User: The target is a protein-secreting ATPase from Eubacteriales, possibly just one domain of it: MENRNFDIRKHVLQYDDVMNQQRELIYRQRRQVLTGGNLKENIMEMIGAAVERAVATYAPEGVYPEEWDLKGLLEYSEQIFLPNSGLSPEDLEGMGRNELQSFLVERSSEMYEAREQELGGEMMREIERVVMLRIVDEKWMDHLDAMDQLREGIGLRAYGQKDPLVEYKFEGYEMFQNMIDSIQDDVVRYIFRVNVVQPEQRQKRQVIENRYAEEGPKQPVRRENKVGRNSPCPCGSGKKYKKCCGRAEAV

The starting minibinder is: GMDIFDGGVIIFLTLNNGDLVIVYFADKDPNMPEEEMQRDIAENLIVVINQLIEEMSPGDARRFRRKLRAIRRRGGDVEELTELTRQALNALQ

This is the structural model for those sequences.
């Protein structure tokens, strides 16, 4: 009686332990992101990991360099950590595996630095945080749902030849590792591809001024964002602002 | 969504195709009242929306101009302008 009750409690705790270990790892990473630390080193490690996976896939150890798929390596790299690289497969010829890895990491790092220069360091640090949090939270929620499905379904797949707990652990860790790899790939992909859409006065203003209200742009903030009361109304009526749209503002 | 970070404000949108787009980023002025910050965000988003409208078909442009006018008449709420910006970005996909 006692052994049966102990075995039931032990069994429940063993399933919960798998999820508790995974949760602890993810929450630790999430906490690091939330505390505002500089995430650039983490992103660089993710780039390194993505390059290593790519080289292992397309230029595997134990295959002669003449048989490597350098075209596939470049195409895969351009999808994740080297968008618009300007490279051709011929640029990779003659390199060993270590050279390929170092070359791709260096080129991706150069692109990252160039992007940081374009966006500014402060914005880049916040992009890193936002992308990390969104990707981790999304993937973790999907993983929790998948683990729940696995736990419900594992009893149906245990055809009397395998311990369901052993199968849960094995498949659970495989799913968790796949999630980690997917997070790394998506974080890197998003960071290189985040678009910034700003008013033209932060980039180039000229197009907007032709059609719309004169009082919209940020630079009028320094001029106290005021449209001259006698200026032509931006609506195109031909009336002065004070006699047209300026009446509607009240402020 | 909007993220307030130590030193600034960022608005970050996810589009239907999964793309991430920054539509507002500014340093935080610790002396700026919340209402003034909201107004600056709204003014910025209105300019962004008008830029996007210029790239649309005539039919879509008319629809979005009408939506923008309605939001502005209600006071130009940042949440409504942010959602309209998302819709406009998705329409240009």
């Amino acid at each position: 009686m006692e052994n049966r009750n102990f075995d039931i409690r032990k069994h429940v705790l063993q399933y919960d332990d798998v999820m508790n270990q995974q949760r602890e790892l993810i929450y630790r990473q999430r906490r690091q992101v939330l505390t505002g630390g500089n995430l650039k080193e983490n992103i660089m490690e993710m780039i390194g990991a993505a390059v290593e996976r790519a080289v292992a896939t397309y230029a595997p150890e134990g295959v002669y360099p003449e048989e490597w798929d350098l075209k596939g390596l470049l195409e895969y790299s351009e999808q994740i950590f080297l968008p618009n690289s300007g490279l051709s497969p011929e640029d990779l010829e003659g390199m060993g595996r270590n050279e390929l890895q170092s070359f791709l990491v260096e080129r991706s790092s150069e692109m990252y630095e160039a992007r940081e220069q374009e966006l500014g360091g402060e914005m880049m640090r916040e992009i890193e945080r936002v992308v990390m949090l969104r990707i981790v939270d999304e993937k973790w929620m999907d993983h929790l749902d998948a683990m729940d499905q696995l736990r419900e379904g594992i009893g149906l797949r245990a055809y009397g030849q395998k311990d369901p707990l052993v199968e849960y652990k094995f498949e659970g860790y495989e799913m968790f590792q796949n999630m980690i790899d997917s997070i790394q790939d998506d974080v890197v992909r998003y960071i290189f591809r985040v678009n910034v859409v700003q008013p033209e006065q932060r980039q180039k203003r000229q197009v907007i001024e032709n059609r719309y209200a004169e009082e919209g742009p940020k630079q009028p903030v320094r001029r106290e964002n005021k449209v001259g009361r006698n200026s032509p109304c931006p609506c195109g009526s031909g009336k002065k602002y004070k006699k047209c749209c300026g009446r509607a503002e009240a402020v | 969504g909007m993220d307030i970070f130590d030193g600034g404000v960022i608005i970050f949108l996810t589009l239907n195709n999964g793309d991430l787009v920054i539509v507002y980023f500014a340093d935080k002025d610790p002396n700026m009242p919340e209402e003034e910050m909201q107004r600056d965000i709204a003014e910025n988003l209105i300019v962004v929306i008008n830029q996007l409208i210029e790239e649309m078909s005539p039919g879509d442009a008319r629809r979005f101009r009408r939506k923008l006018r309605a939001i502005r008449r209600r006071g130009g709420d940042v949440e409504e302008l942010t959602e309209l910006t998302r819709q406009a970005l998705n329409a240009l996909q």

Where is the site?

Reply: It spans the target's helical residues between Glu122 and Arg134, and a stretch from Tyr190 to Glu200 that runs from a helix through a short strand into a loop. The starting binder has no reliable placement on the target. All structures here are computed, and effects on binding are predicted from them rather than measured.

User: Binder Glu54, in helix 1, has no contacts to go on, then. After E54R, does the binder bind more or less avidly?

Reply: More avidly, the prediction suggests, and this mutant becomes the best design so far. Arg54 forms a salt bridge with target Glu200. Reversing the charge probably turns repulsion into an attraction that helps position the binder.

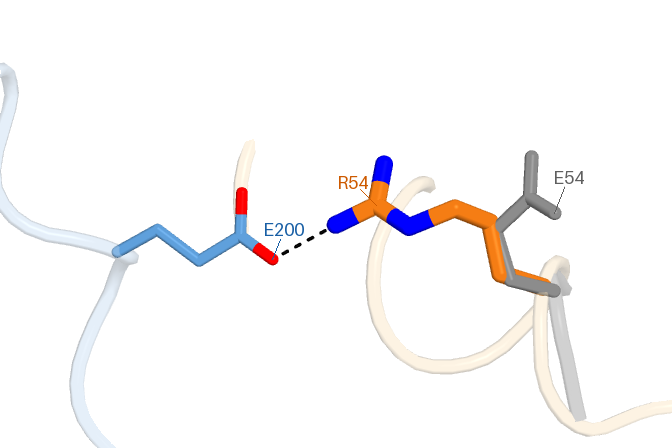
E54R near target Glu200, with the old binder laid onto the new pose, the old side chain gray, the new one orange and target residues blue. Throughout, dashed lines are the polar contacts of just the one model drawn; the text follows the consensus of the predictions, so the two can differ.

User: In the binder's first two strands, Asp3 pairs with target Arg129 but lies near the like-charged Glu126, Gly8 has no steady contact, and Phe12 rests on target Val130 and Arg134. Would D3Y, G8H and F12P together be expected to raise or lower binding?

Reply: Raise it, most likely, so all three stay. The binder shifts: Tyr3 meets target Val130 and Arg222, His8 grazes target Glu122, and Pro12 keeps the phenylalanine's partners while adding a backbone hydrogen bond to Arg134. Binder Ile22 leaves target Ile127. Removing an acid near Glu126 may help, but no single edit can be credited.

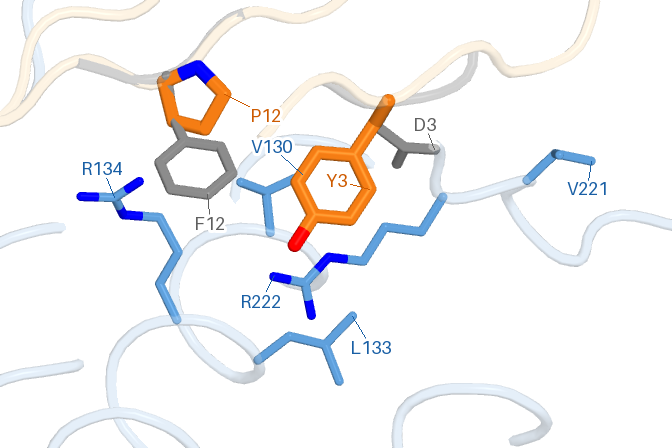
D3Y and F12P, overlaid on the new pose, with target Val130, Leu133, Arg134 and Arg222.

User: Binder Met2, in a loop, shares a backbone hydrogen bond with target Arg223, while Glu35 in helix 1 has no regular partner. What happens to affinity with M2W and E35T?

Reply: Predicted affinity holds steady, and neither edit is kept. Neither new residue engages the target consistently, but in the shifted pose binder Phe5 reaches target Val130 and binder His8 hydrogen-bonds to target Glu126, perhaps offsetting the lost bond.

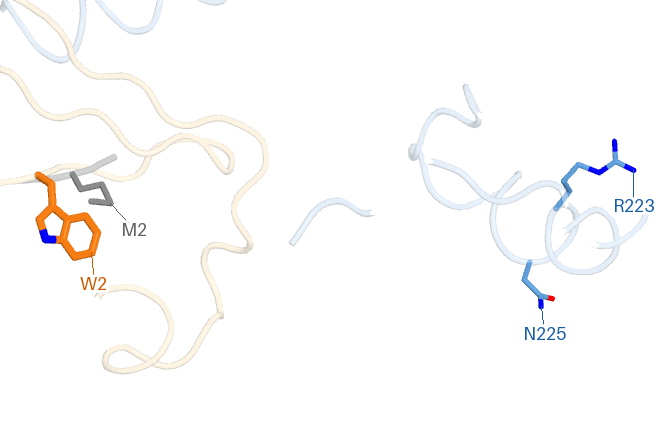
M2W with target Arg223 and Asn225.

User: Binder Asp19, in strand 3, makes no lasting contact. After D19E, is binding more or less avid?

Reply: Apparently neither; modelled binding looks unchanged, so Asp19 stays. The pose moves, and the longer acid only brushes target Asn195, probably too lightly to matter.

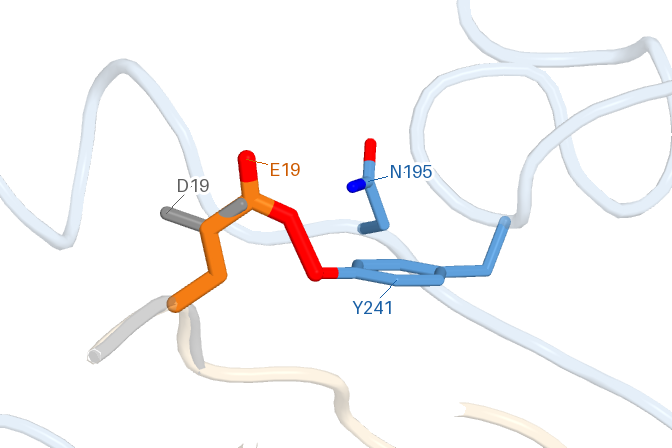
D19E, overlaid on the new pose, with target Asn195 and Tyr241.

User: Binder Glu35 still lacks a partner, and Leu89 in helix 3 just reaches target Val197. Would E35M with L89E raise or lower binding?

Reply: Lower it sharply, by the prediction, and both are dropped. The mutant has no reliable pose, so contacts cannot explain the loss. A charge replacing leucine might disturb the binder's own packing, though the edits are not separated.

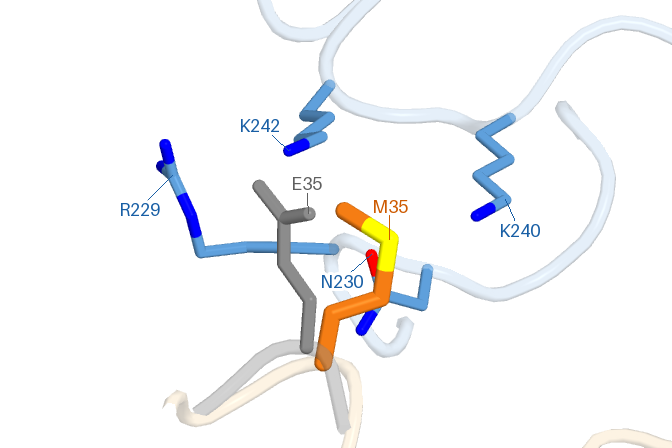
E35M, laid onto the earlier design's pose, with target Arg229, Asn230, Lys240 and Lys242.

User: Binder Asp27, in a loop, forms a salt bridge with target Arg211, and Val48 in helix 1 sits against target Pro199. What happens to affinity when D27Y and V48W are introduced?

Reply: Computed affinity falls steeply, so neither is kept. Tyr27 skims target Gln201, and Trp48 covers target Val197 and Pro199. The binder moves, gaining contacts at Pro199 and Gln201 but losing the salt bridge, packing by its Val21 and Val47, and the bond from its Gln51 to target Gln198. Tryptophan may be too bulky here, or the lost charge pair may matter.

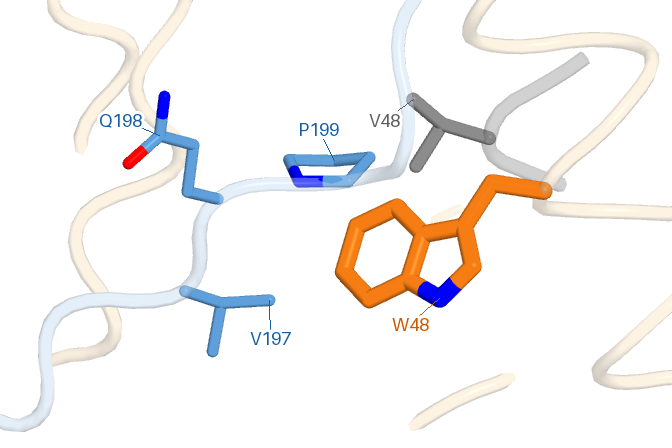
V48W with target Val197, Gln198 and Pro199.

User: In binder helix 1, Val47 leans on target Pro199, and Gln51 hydrogen-bonds to the backbone of target Gln198 and Glu200. Binder Met2 has its backbone bond to target Arg223. After M2Y, V47T and Q51T, does the binder hold on more or less avidly?

Reply: Far less avidly in the prediction, and the edits are discarded. Tyr2 has no stable contact, while Thr47 and Thr51 scarcely reach Pro199 and Glu200, respectively. The shift brings binder Tyr3 to target Leu133 and binder Tyr24 to target Glu126, apparently without compensating. Threonine may be too polar at 47 or too short at 51.

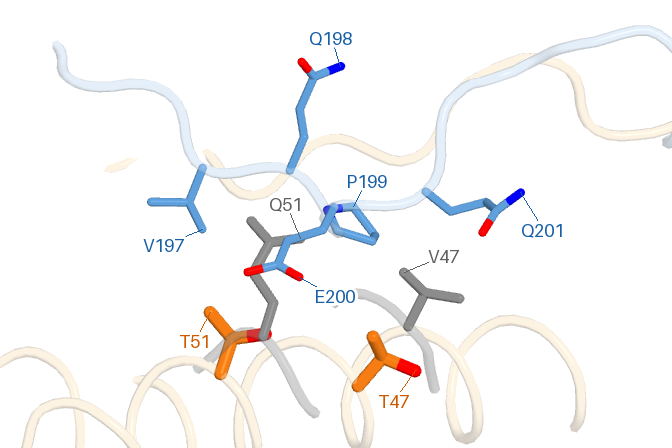
Q51T and V47T with target Val197 through Gln201.

User: Binder Ile10, in strand 2, lies against target Glu126 and Val130. Relative to the best design so far, would I10L be expected to raise or lower binding?

Reply: Raise it, most likely by a wide margin, and the edit is carried forward. Leu10 keeps both partners and adds target Ile127. As the pose adjusts, binder Tyr3, Phe5 and His8 settle against target Leu133, Val130 and Glu126, respectively, while binder Ile22 leaves target Val196. Leucine branches farther from the backbone than isoleucine, which seems to fit this helix face better.

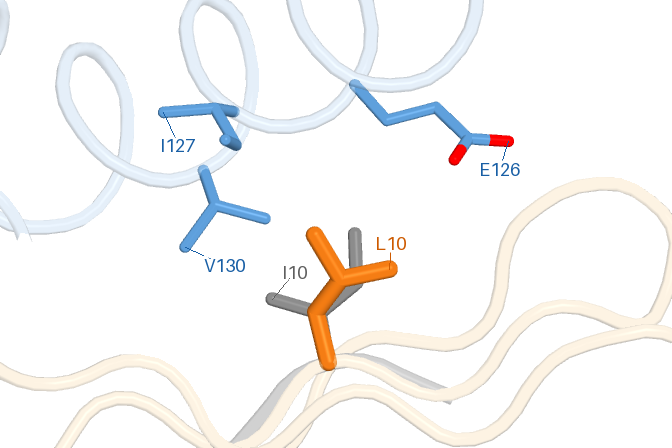
I10L, overlaid on the new pose, with target Glu126, Ile127 and Val130.

User: Binder Asp19 now lightly touches target Tyr190. What happens to affinity with D19E in this setting?

Reply: It holds steady in the model, and Asp19 remains. Glu19 hydrogen-bonds to target Asn195, but such a bond may gain little over the bonds to water that it replaces.

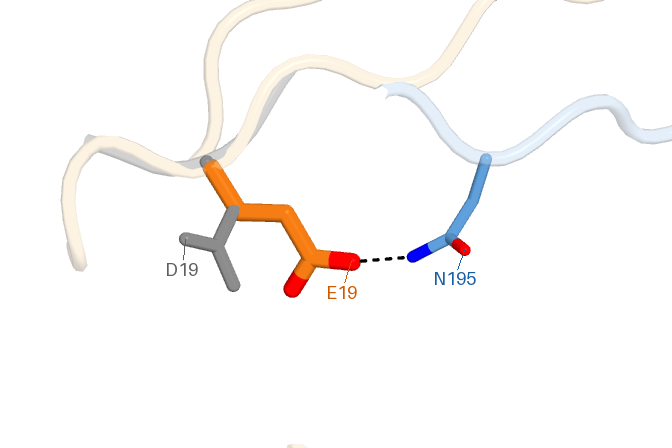
D19E, overlaid on the new pose, with target Asn195.

User: Binder Phe5, in strand 1, rests on target Arg129 and Val130. After F5E, is binding more or less avid?

Reply: Less avid, it seems from the prediction, so Phe5 stays. The pose shifts, and Glu5 finds no steady partner, not even Arg129. Losing the ring's nonpolar packing is the likely cost.

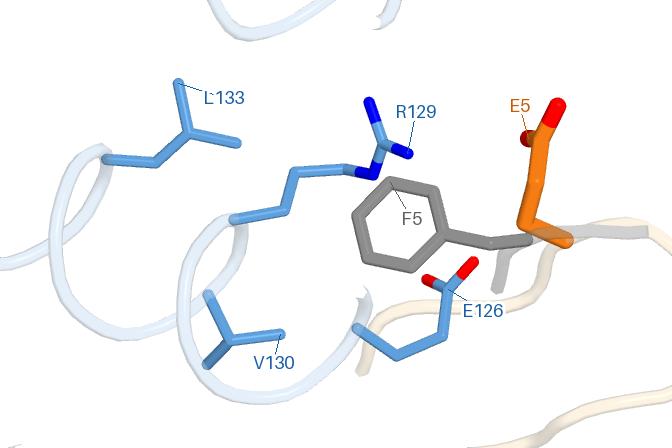
F5E with target Glu126, Arg129, Val130 and Leu133.

User: Binder Leu20, in strand 3, contacts target Tyr190 and Val194 and pairs backbones with Asn195. Binder Asp27 now has no steady contact. Would L20K with D27L raise or lower binding?

Reply: Raise it, according to the model, making this the best design so far. Lys20 retains those contacts, plausibly packing through the hydrocarbon part of its side chain, and Leu27 has no consistent partner. The pose shifts, and binder Thr14 loses a hydrogen bond to target Arg134. These contacts do not explain the gain or show which edit supplies it.

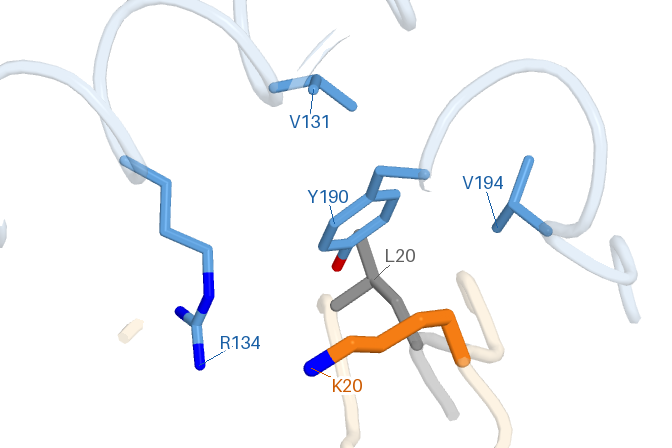
L20K with target Val131, Arg134, Tyr190 and Val194.

User: Binder Val48 sits on target Pro199, and binder Arg54 pairs with target Glu200. What happens to affinity with V48K and R54E?

Reply: Predicted affinity drops greatly, and both are rejected. The binder can no longer be placed with confidence, as with the starting design, which also has Glu54. Repulsion from Glu200 is a likely cause, and a charge beside Pro199 may add to it.

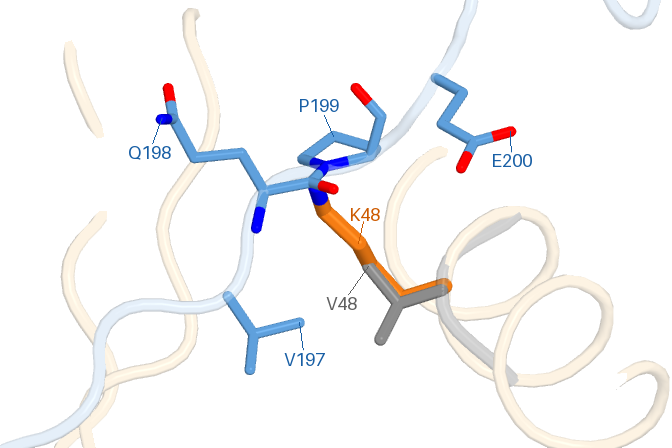
V48K, laid onto the earlier design's pose, with target Val197 through Glu200.

User: Binder Phe5 contacts target Arg129 and Val130, binder Val47 meets target Pro199, and binder Gln51 bonds to the backbone on either side of that proline. After F5V, V47Y and Q51I, is binding more or less avid?

Reply: Much less avid, as modelled, so none is kept. In a shifted pose, Val5 lies against target Glu126, while Tyr47 and Ile51 both contact Pro199. Isoleucine's side chain cannot hydrogen-bond and valine covers less than phenylalanine, so several losses may combine.

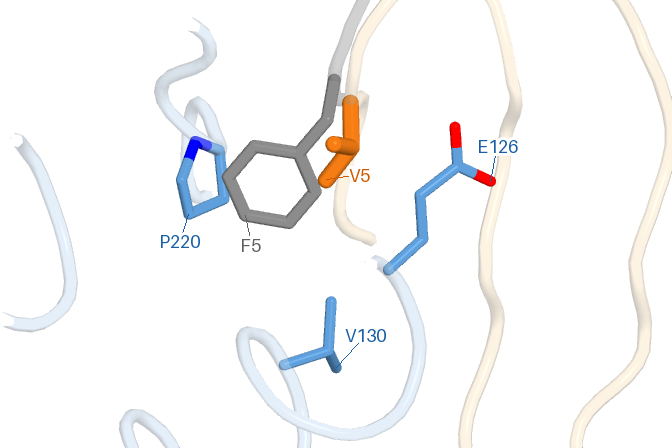
F5V, overlaid on the new pose, with target Glu126, Val130 and Pro220.

User: Binder Leu10 nestles among target Glu126, Ile127 and Val130. Would L10F be expected to raise or lower binding?

Reply: Lower it, most likely by a lot, so Leu10 stays. Phe10 keeps Glu126 and Val130 but loses Ile127. The binder shifts, and although its Tyr3 gains target Arg134, its His8 and Tyr24 lose their hydrogen bonds to Glu126. The ring is probably too large for the space.

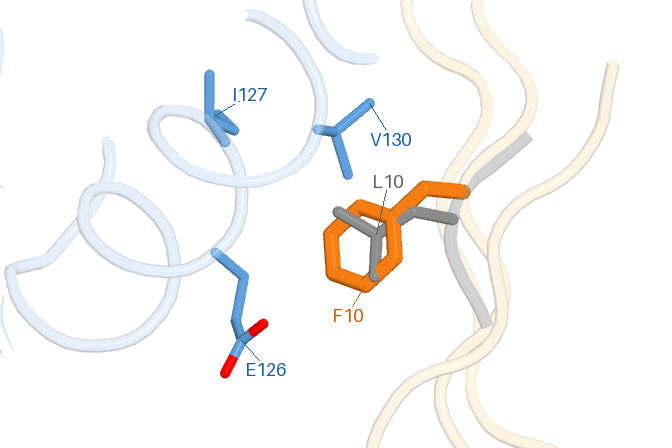
L10F with target Glu126, Ile127 and Val130.

User: Binder Gln51 lies against target Glu200 and bonds to its backbone and that of Gln198. What happens to affinity with Q51H alone?

Reply: Computed affinity falls, and Gln51 is retained. The pose moves, and His51 only grazes Glu200. Histidine seems unable to match the reach and geometry of glutamine's amide, consistent with the loss of these bonds in the threonine and isoleucine mutants.

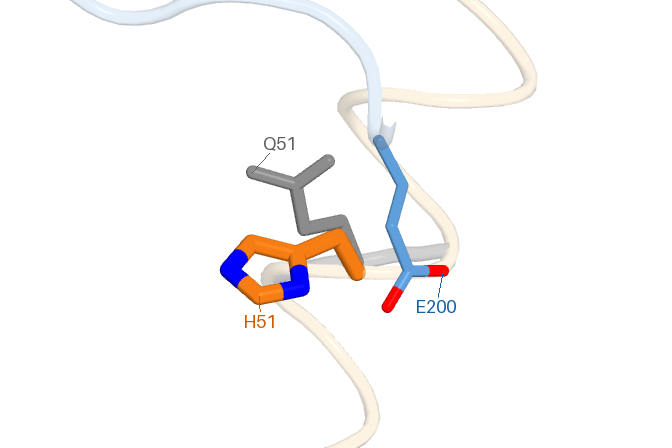
Q51H, overlaid on the new pose, with target Glu200.

User: Binder Pro12 rests on target Val130 and Arg134. In binder strand 3, Ile22 contacts target Ile127 and Val194 and pairs backbones with Asn195 and Val197, while Val23 brushes target Val197. After P12A, I22L and V23A, is binding more or less avid?

Reply: Far less avid, the prediction indicates, and all three are dropped. Leu22 and Ala23 keep the same partners, but Ala12 loses Val130, the pose shifts, and binder His8 loses its bond to target Glu126. Reduced packing or altered strand shape could be responsible; no edit is isolated.

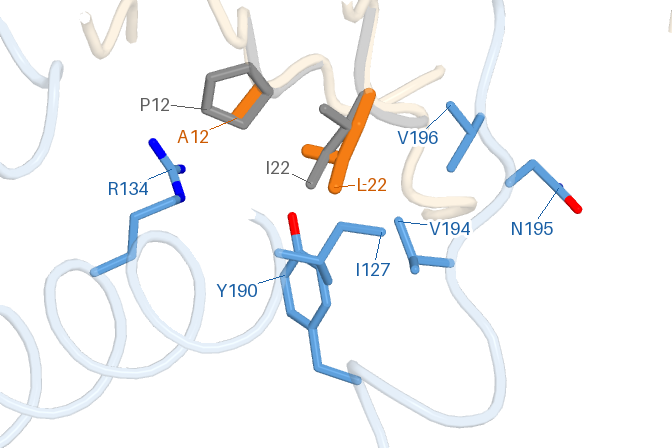
I22L and P12A, overlaid on the new pose, with target Ile127, Arg134, Val194 and Asn195.

User: Which design is best overall, and what does this target want from a binder?

Reply: The best carries D3Y, G8H, I10L, F12P, L20K, D27L and E54R, and is predicted to bind far better than the start, with a confidently modelled interface.

Its sequence is: GMYIFDGHVLIPLTLNNGDKVIVYFALKDPNMPEEEMQRDIAENLIVVINQLIREMSPGDARRFRRKLRAIRRRGGDVEELTELTRQALNALQ

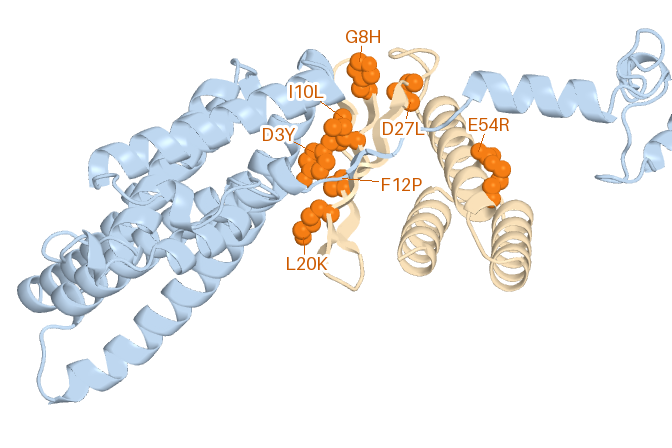
The whole final complex, with the target pale blue, the binder pale orange and side chains that differ from the start as orange spheres.

Against the target helix bearing Ile127 and Val130, the predictions favor closely fitted nonpolar side chains: leucine at binder position 10 over isoleucine or phenylalanine, and phenylalanine at 5 over an acid. Binder Tyr3 and Pro12 extend that surface, while binder His8 and Tyr24 hydrogen-bond to target Glu126.

Along the target's strand, binder Lys20, Ile22 and Tyr24 pair backbones with target Asn195 and Val197. Their side chains supply hydrocarbon surface for packing, though none is tested alone.

At the target's loop, the predictions favor keeping the binder's small, nonpolar Val47 and Val48 against target Pro199, glutamine at 51 to bond with the neighboring backbone, and arginine at 54 opposite target Glu200. They argue against an acid at 54 and, less certainly because those edits come in combinations, against bulky or polar replacements at 47 and 48. Lengthening the acid at binder position 19 brings no predicted benefit.